The target is dihydrodipicolinate reductase from Rhodobacterales.

Target sequence: MSRLFKTLSLSAAVFGLLATSALAEGFQRVEDEANFVKLVKDRDLKRFGIRLQVSDSGQIVGRAFGQDVTGKWDWQNGFFCRDLYLSGKALDPDNCQLVEVRGNTVRFTSDMGRGDSAALRIE

Starting nanobody, numbered sequentially along the chain: QVQLVESGGGLVQPGGSLRLSCAASGFTFSKPYMNWVRQPPGKGLEWVSDISLDSGSTTYADSVEGRFTIIRDNDKKMVYLQMTSLKTEDTAVYYCARGGSFEEMVANWGSLDYEGQGTQVTVSS

Predicted structure:
């Protein structure tokens, strides 16, 4: 059983997406904070072992592999920038992330789009 | 190409010890950490421990710290989990996984790559 997501691709069959043009199979960048908030507000962001909520008040709460996650975020120049805490311990590094969406999947790419990517389902 | 094969599980009484092994083959270390995760019956995955490429950094979940030791042998492409003072709540399927450190994984909403079938540990009197 493979649960891998590589930074270069996400395997997903999604019906009903808008036409995809610039990104193979439909990821589009979320550049506007209001659109980001509309996307994630009052929903869970989930992947295997991870469940998070990102609030419109600039807070992050959730769990990762049995550990509590908390944090704060703000939107800077089209990027999702945040501080995180894992079981109360501050995580390093602080990071601004590129945000993209495809249907009910949001993808975060660290280091302003230069780093690793992770995709979470919006539920 | 890359395979992770876990072994060494079994039935043990509380207070007992086991050593789990993870054999990596087809090794491509694009990510420098190895991790152990576990899935207790009827529960989601729990992270257990990670170890850096040079074994210079190890971390443990609070529930296992002081009882479990993660060990890495890069020449043999093996990762081990030495478990002591086992408790019934340690009953789970244990998987080894490639990735970044657990903290980097959480920080980047990343994933841990596990590909094996896992090894069952049952702690029961």
């Amino acid at each position: 059983m493979s649960r891998l997501f590589k930074t270069l691709s996400l395997s997903a069959a999604v019906f009903g997406l808008l036409a995809t043009s610039a990104l193979a199979e439909g990821f589009q960048r979320v550049e506007d904070e209001a659109n980001f908030v509309k996307l994630v507000k009052d929903r869970d962001l989930k992947r295997f072992g991870i469940r998070l909520q990102v609030s419109d008040s600039g807070q992050i709460v959730g769990r990762a592999f049995g550990q509590d996650v908390t944090g704060k975020w703000d939107w800077q120049n089209g990027f999702f920038c945040r501080d995180l805490y894992l079981s109360g311990k501050a995580l390093d590094p602080d990071n601004c992330q590129l945000v993209e969406v495809r249907g009910n999947t949001v993808r975060f790419t660290s280091d302003m789009g230069r780093g690793d990517s992770a995709a979470l389902r919006i539920e | 190409q890359v395979q992770l094969v876990e072994s060494g599980g079994g039935l043990v009484q509380p207070g007992g010890s086991l050593r789990l092994s993870c054999a990596a083959s087809g090794f491509t270390f694009s990510k420098p950490y190895m991790n152990w995760v576990r899935q207790p019956p009827g529960k989601g995955l729990e992270w257990v421990s990670d170890i850096s490429l040079d074994s210079g950094s190890t971390t443990y979940a609070d529930s296992v710290e002081g009882r479990f030791t993660i060990i890495r042998d890069n020449d043999k492409k093996m990762v081990y989990l030495q478990m002591t003072s086992l408790k019934t709540e340690d009953t789970a399927v244990y998987y080894c996984a490639r990735g970044g450190s657990f903290e980097e994984m959480v920080a980047n909403w990343g994933s841990l790559d596990y590909e094996g079938q896992g090894t069952q540990v049952t702690v029961s009197s």

All structures and the effects of all swaps are inferred from computational predictions, not measured.

Swapping binder methionine 105 to arginine and tryptophan 109 to glycine is predicted to leave a weaker binder. Met105 originally rests against target Phe65, and Trp109 against target Leu52, Leu84, Phe108 and Leu120. Neither replacement can be placed reliably. Lost hydrophobic contact is a plausible cause, though the two effects cannot be separated.

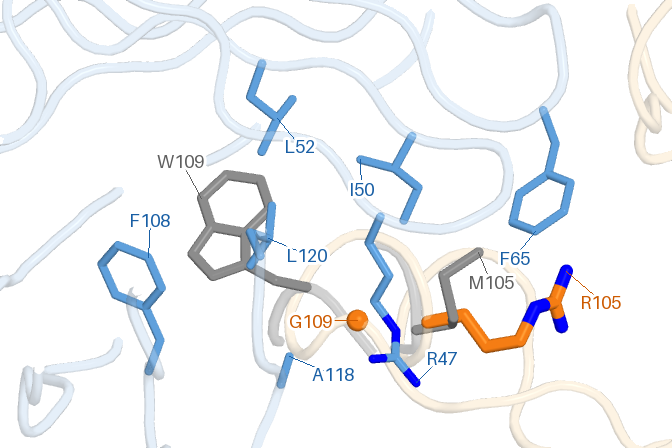
Methionine 105 to arginine and tryptophan 109 to glycine, with old side chains gray, new ones orange and target residues, including Phe65 and Phe108, blue. In every panel, a dashed line is a polar contact in that particular model; the description keeps to bonds found in a majority of the models.

Changing binder tyrosine 114 to lysine keeps predicted affinity about the same. Both side chains lie against target Phe48, so this contact seems not to need a ring. The starting design remains the parent, the best design so far, on which the next step builds.

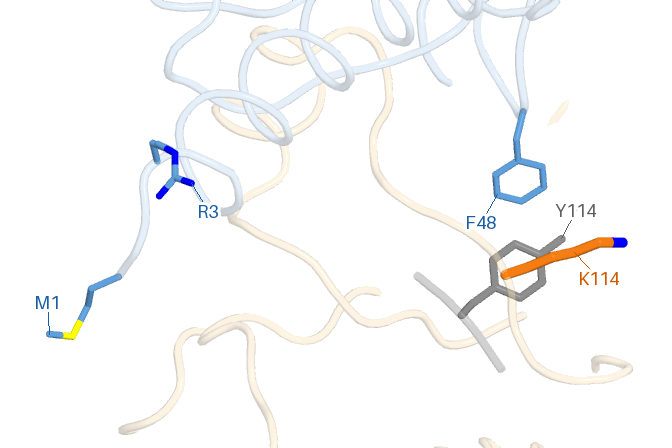
Tyrosine 114 to lysine, with target Met1, Arg3 and Phe48.

Converting binder valine 106 to tryptophan is expected to reduce affinity. Valine fits among target Ala64, Leu86 and Leu91, whereas the placement of tryptophan is uncertain. The space may be too small for an indole, and valine stays.

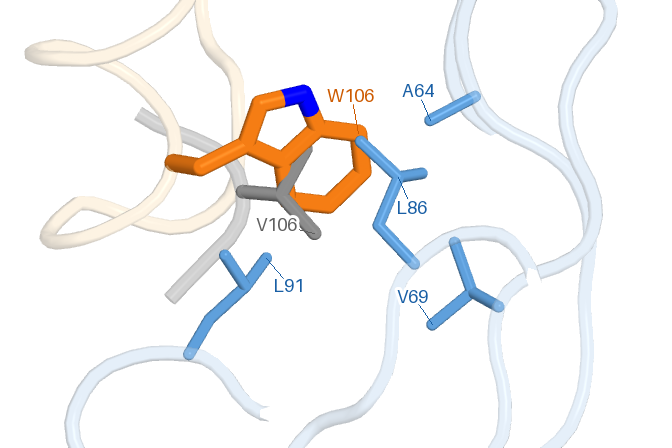
Valine 106 to tryptophan, with target Ala64, Leu86 and Leu91.

If binder alanine 107 is swapped to asparagine, the predicted result is a large improvement in binding. Alanine offers only a backbone hydrogen bond to target Arg82. Asparagine keeps it, adds hydrogen bonds to Arg82 and the backbone of target Asp92, and touches target Leu91. Its short amide, both donor and acceptor, appears well matched to these polar groups. This variant becomes the parent.

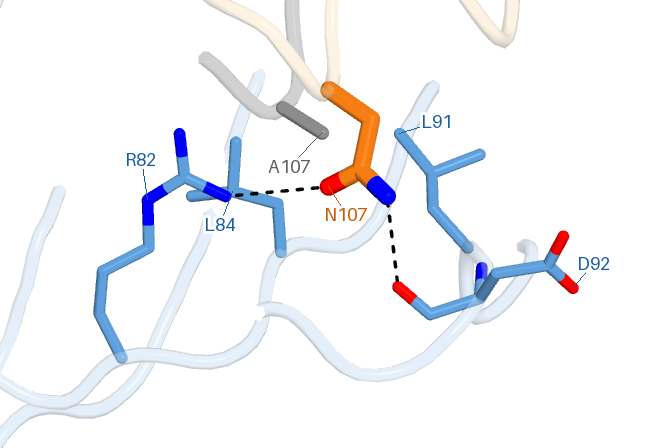
Alanine 107 to asparagine, with target Arg82, Leu91 and Asp92.

Modelled affinity improves after binder tryptophan 109 is changed to tyrosine. Both rings meet Leu52 and Phe108 on the target's strands. Tyrosine gives up target Leu84 but reaches Ala118 and Leu120 and hydrogen-bonds to Arg82 and Gln97. Its hydroxyl probably suits the polar edge of this hydrophobic patch. The swap is carried forward.

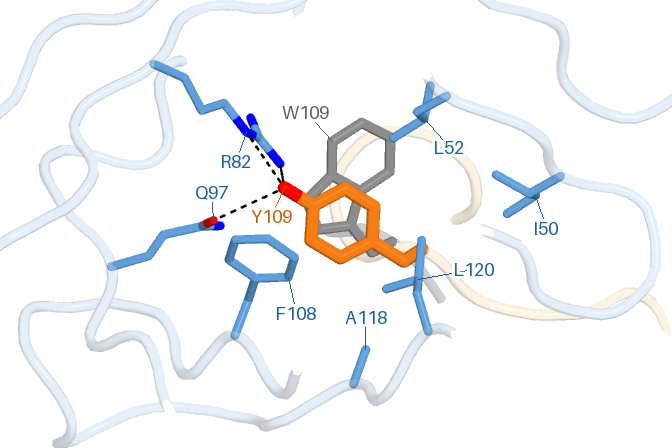
Tryptophan 109 to tyrosine, with target Arg82, Gln97 and Phe108.

The prediction for binder leucine 112 to isoleucine is a loss in affinity. Either residue contacts target Phe65, but binder Trp47 loses its hydrogen bond and packing with target Gln67, while binder Ser111 gains a bond to target Arg47. Branching nearer the backbone may disturb the neighboring fit. Leucine is retained.

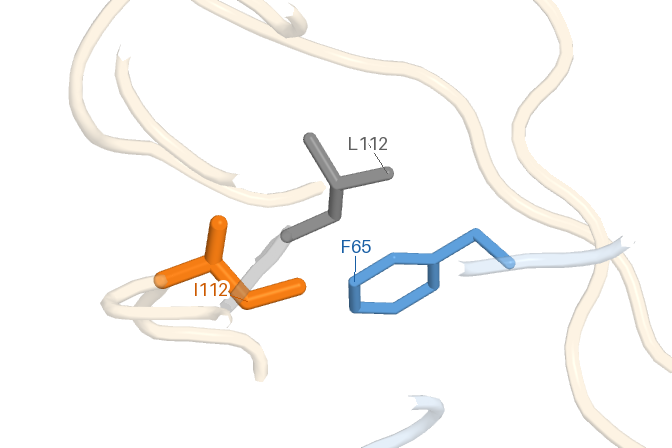
Leucine 112 to isoleucine, with target Phe65.

Swapping binder tyrosine 109 to leucine and serine 111 to leucine is predicted to leave a much weaker binder. Leu109 still touches target Phe108 and Leu120 but lacks the hydrogen bonds to Arg47, Arg82 and Gln97. Leu111 meets target Arg47, where serine had no persistent contact. The losses at 109 offer a likely explanation, although neither swap is tested alone.

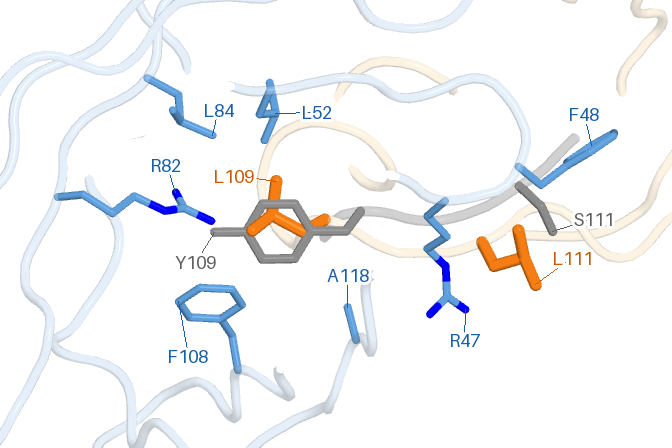
Tyrosine 109 and serine 111 to leucine, with target Arg47, Arg82 and Phe108.

Changing binder glycine 110 to proline and serine 111 to leucine sharply lowers computed affinity. In the parent, Gly110 grazes target Ile50 and Phe65, and Ser111 has no lasting partner. Neither new residue has a dependable modelled position. Proline may restrict the loop's backbone, but Leu111 could also be responsible.

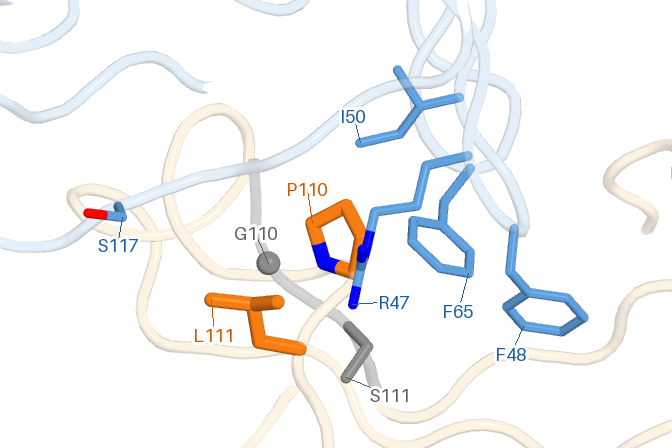
Glycine 110 to proline and serine 111 to leucine, with target Arg47, Ile50 and Phe65.

Converting binder proline 32 to glutamate and asparagine 108 to serine is expected to boost affinity. Position 32 makes no consistent target contact before or after, and position 108 only brushes target Ala118 in both. Binder Tyr109 gains packing against target Arg82, but the contacts do not show which swap helps or why. Both enter the parent.

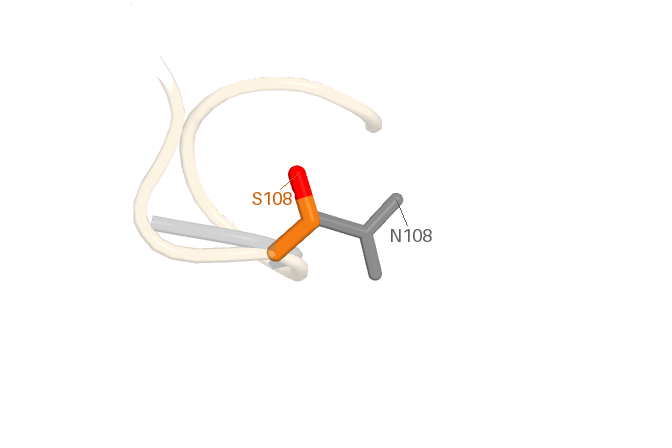
Asparagine 108 to serine, with no target residue near enough to draw.

If binder asparagine 107 is swapped to tyrosine, predicted binding is severely impaired. Tyrosine lies against target Asp92 and hydrogen-bonds to Asn95, but forfeits the amide's bonds to Arg82 and the Asp92 backbone. Binder Val106 and Tyr109 also lose contacts, suggesting that the larger ring unsettles its neighbors.

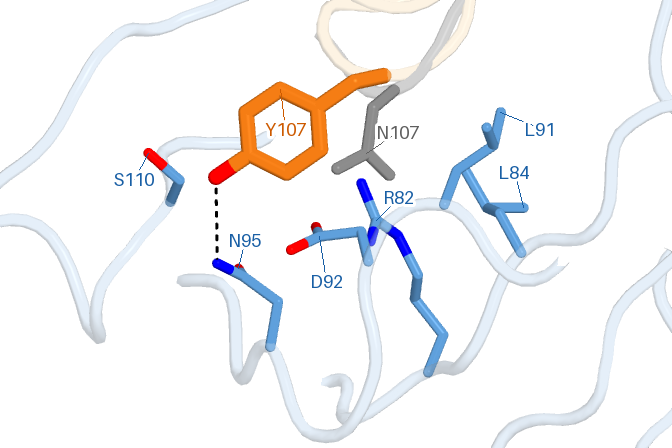
Asparagine 107 to tyrosine, with target Arg82, Asp92 and Asn95.

Modelled affinity is essentially unchanged after binder glycine 110 is swapped to leucine. Both residues only skim target Arg47 and Ile50, and new contacts from binder Ser111 to target Phe48 and Phe65 bring no clear benefit. There seems to be room for a side chain here, but the parent keeps glycine.

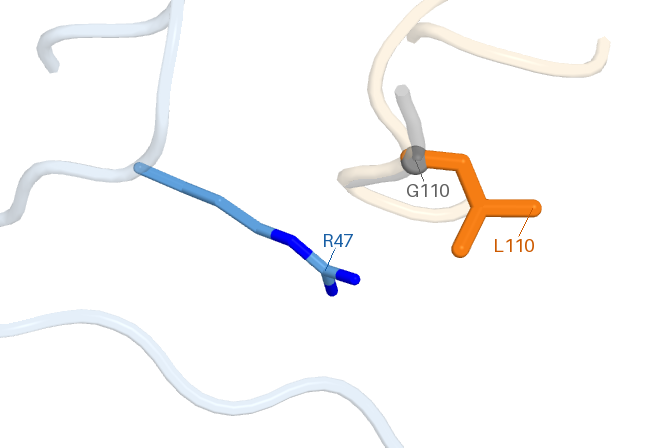
Glycine 110 to leucine, with target Arg47.

The prediction for binder asparagine 107 to alanine together with tyrosine 109 to tryptophan is a large loss in affinity. This step restores two starting residues. Their backbone hydrogen bonds survive, but the side-chain bonds to target Arg82, Asp92 and Gln97 vanish, supporting the inference that this polar network underlies the earlier gains at these positions.

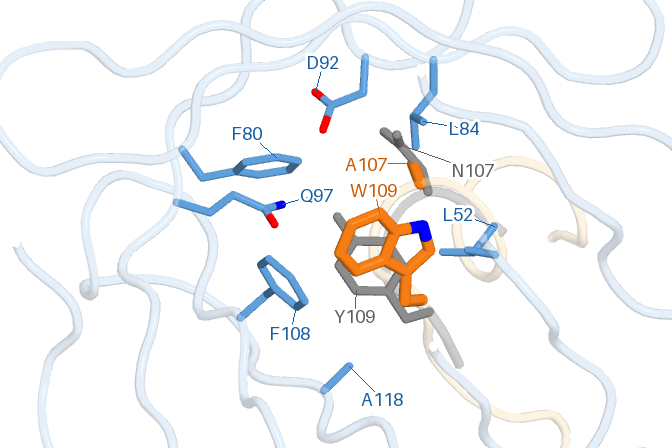
Asparagine 107 to alanine and tyrosine 109 to tryptophan, with target Asp92, Gln97 and Phe108.

Swapping binder phenylalanine 102 to asparagine is predicted to leave a far weaker binder. The phenyl ring nestles among target Ala64, Phe65, Gln67 and Leu86, while asparagine only touches Phe65 and hydrogen-bonds to Gln67. The binder shifts, and its Trp47 loses a backbone hydrogen bond with target Phe65. The ring's nonpolar surface probably helps hold the binder in position.

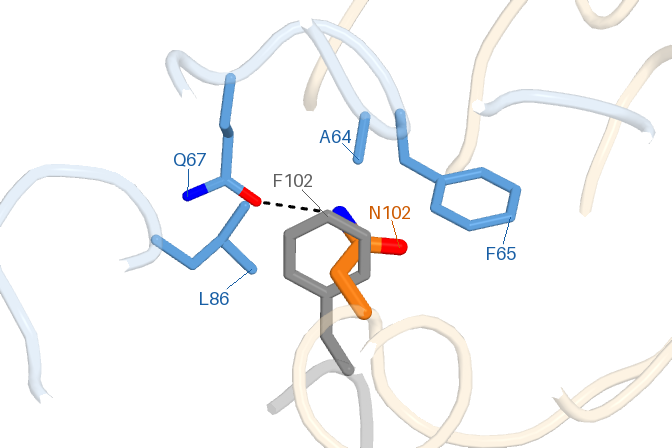
Phenylalanine 102 to asparagine, with target Ala64, Phe65, Gln67 and Leu86.

Changing binder serine 111 to valine leaves computed affinity about where it was. Each makes only glancing contact with target Arg47, consistent with a peripheral position. The parent is unchanged.

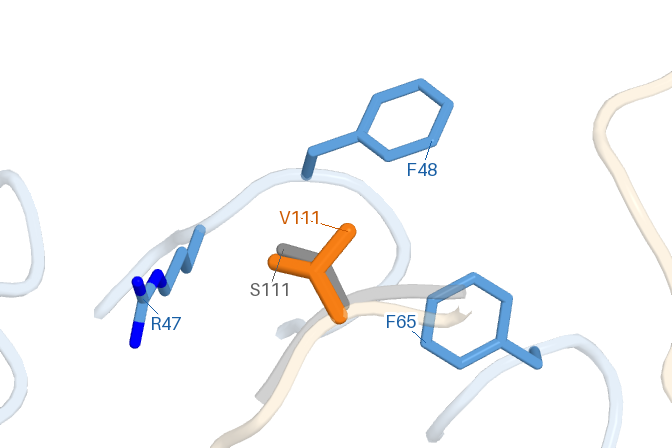
Serine 111 to valine, with target Arg47, Phe48 and Phe65.

Converting binder phenylalanine 102 to tyrosine is expected to reduce affinity greatly. Tyrosine hydrogen-bonds to the backbone of target Ala64 and stays against Gln67 and Leu86, but loses Phe65. The binder moves, and its Trp47 and Tyr109 shed contacts. Accommodating the hydroxyl apparently costs more than the new bond returns.

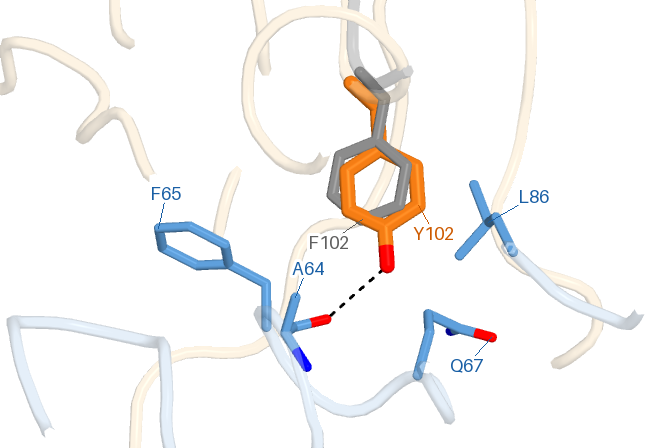
Phenylalanine 102 to tyrosine, with target Ala64, Phe65, Gln67 and Leu86.

If binder asparagine 107 is swapped to histidine, the predicted result is much poorer binding. Histidine cannot be located with confidence, so its contacts are unknown. Although polar, its ring may be unable to reproduce the geometry with which asparagine bridges target Arg82 and Asp92.

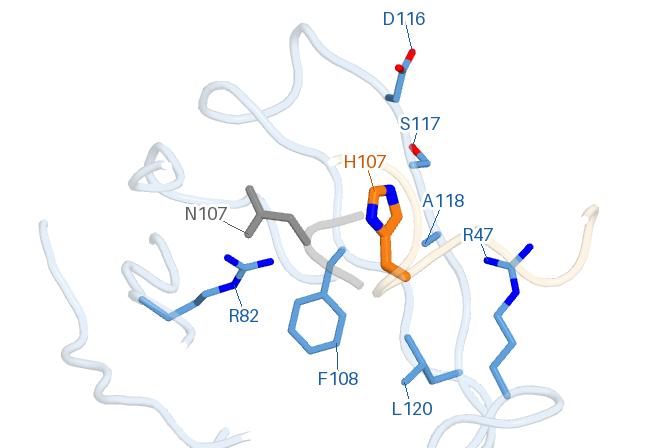
Asparagine 107 to histidine, overlaid on the parent's pose, with target Arg47, Arg82 and Phe108.

Modelled affinity falls steeply after binder valine 106 is changed to tryptophan and leucine 112 to methionine. In the parent, Val106 contacts target Ala64, Leu86 and Leu91, and Leu112 contacts target Phe65. Neither replacement settles into a reliable position. Trp106 was unfavorable alone and probably contributes, while the effect of methionine is unresolved.

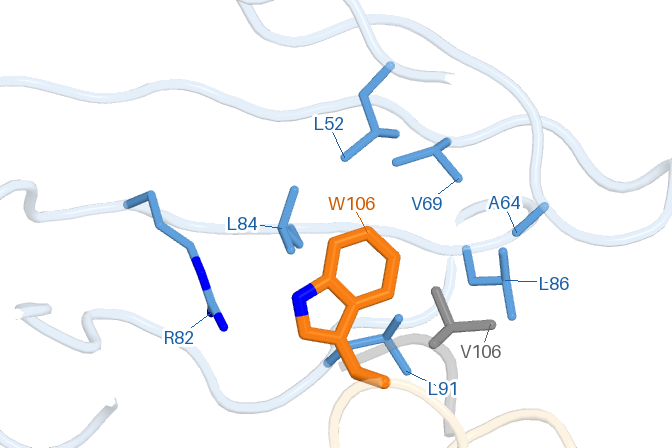
Valine 106 to tryptophan, with target Ala64, Val69, Leu86 and Leu91.

The best design carries proline 32 to glutamate, alanine 107 to asparagine, asparagine 108 to serine and tryptophan 109 to tyrosine. Its interface is modelled confidently, and it is predicted to bind far better than the starting nanobody.

Final sequence: QVQLVESGGGLVQPGGSLRLSCAASGFTFSKEYMNWVRQPPGKGLEWVSDISLDSGSTTYADSVEGRFTIIRDNDKKMVYLQMTSLKTEDTAVYYCARGGSFEEMVNSYGSLDYEGQGTQVTVSS

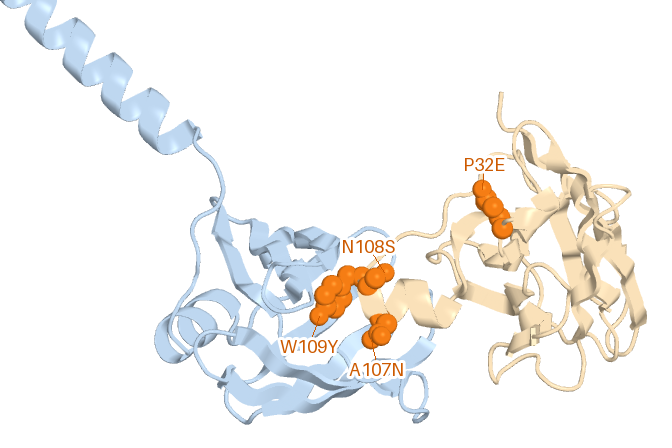
The final complex, with the target pale blue, the binder pale orange and side chains that differ from the start as orange spheres.

The predictions favor a binder that joins hydrophobic packing to well-placed hydrogen bonds. At binder position 107 they favor a compact amide linking target Arg82 and the Asp92 backbone, over alanine, histidine or tyrosine. At 109 they favor tyrosine, whose ring covers the patch around target Leu52, Phe108 and Leu120 while its hydroxyl can reach Arg82 and Gln97. Binder Glu32 and Ser108 are favored as a pair, for reasons that remain unclear.

Around target Phe65, Leu86 and Leu91, the predicted preference is for closely fitting nonpolar binder residues: phenylalanine at 102, a small valine at 106 and leucine at 112. Binder Leu45, Trp47, Glu103 and Met105 also contact this region, though none is varied alone. The swaps tried singly at binder positions 110, 111 and 114 make little difference. The predictions argue against polar groups at 102, bulky rings at 106 or 107, isoleucine at 112, and the pairs of swaps that remove the ring at 109 or combine Pro110 with Leu111.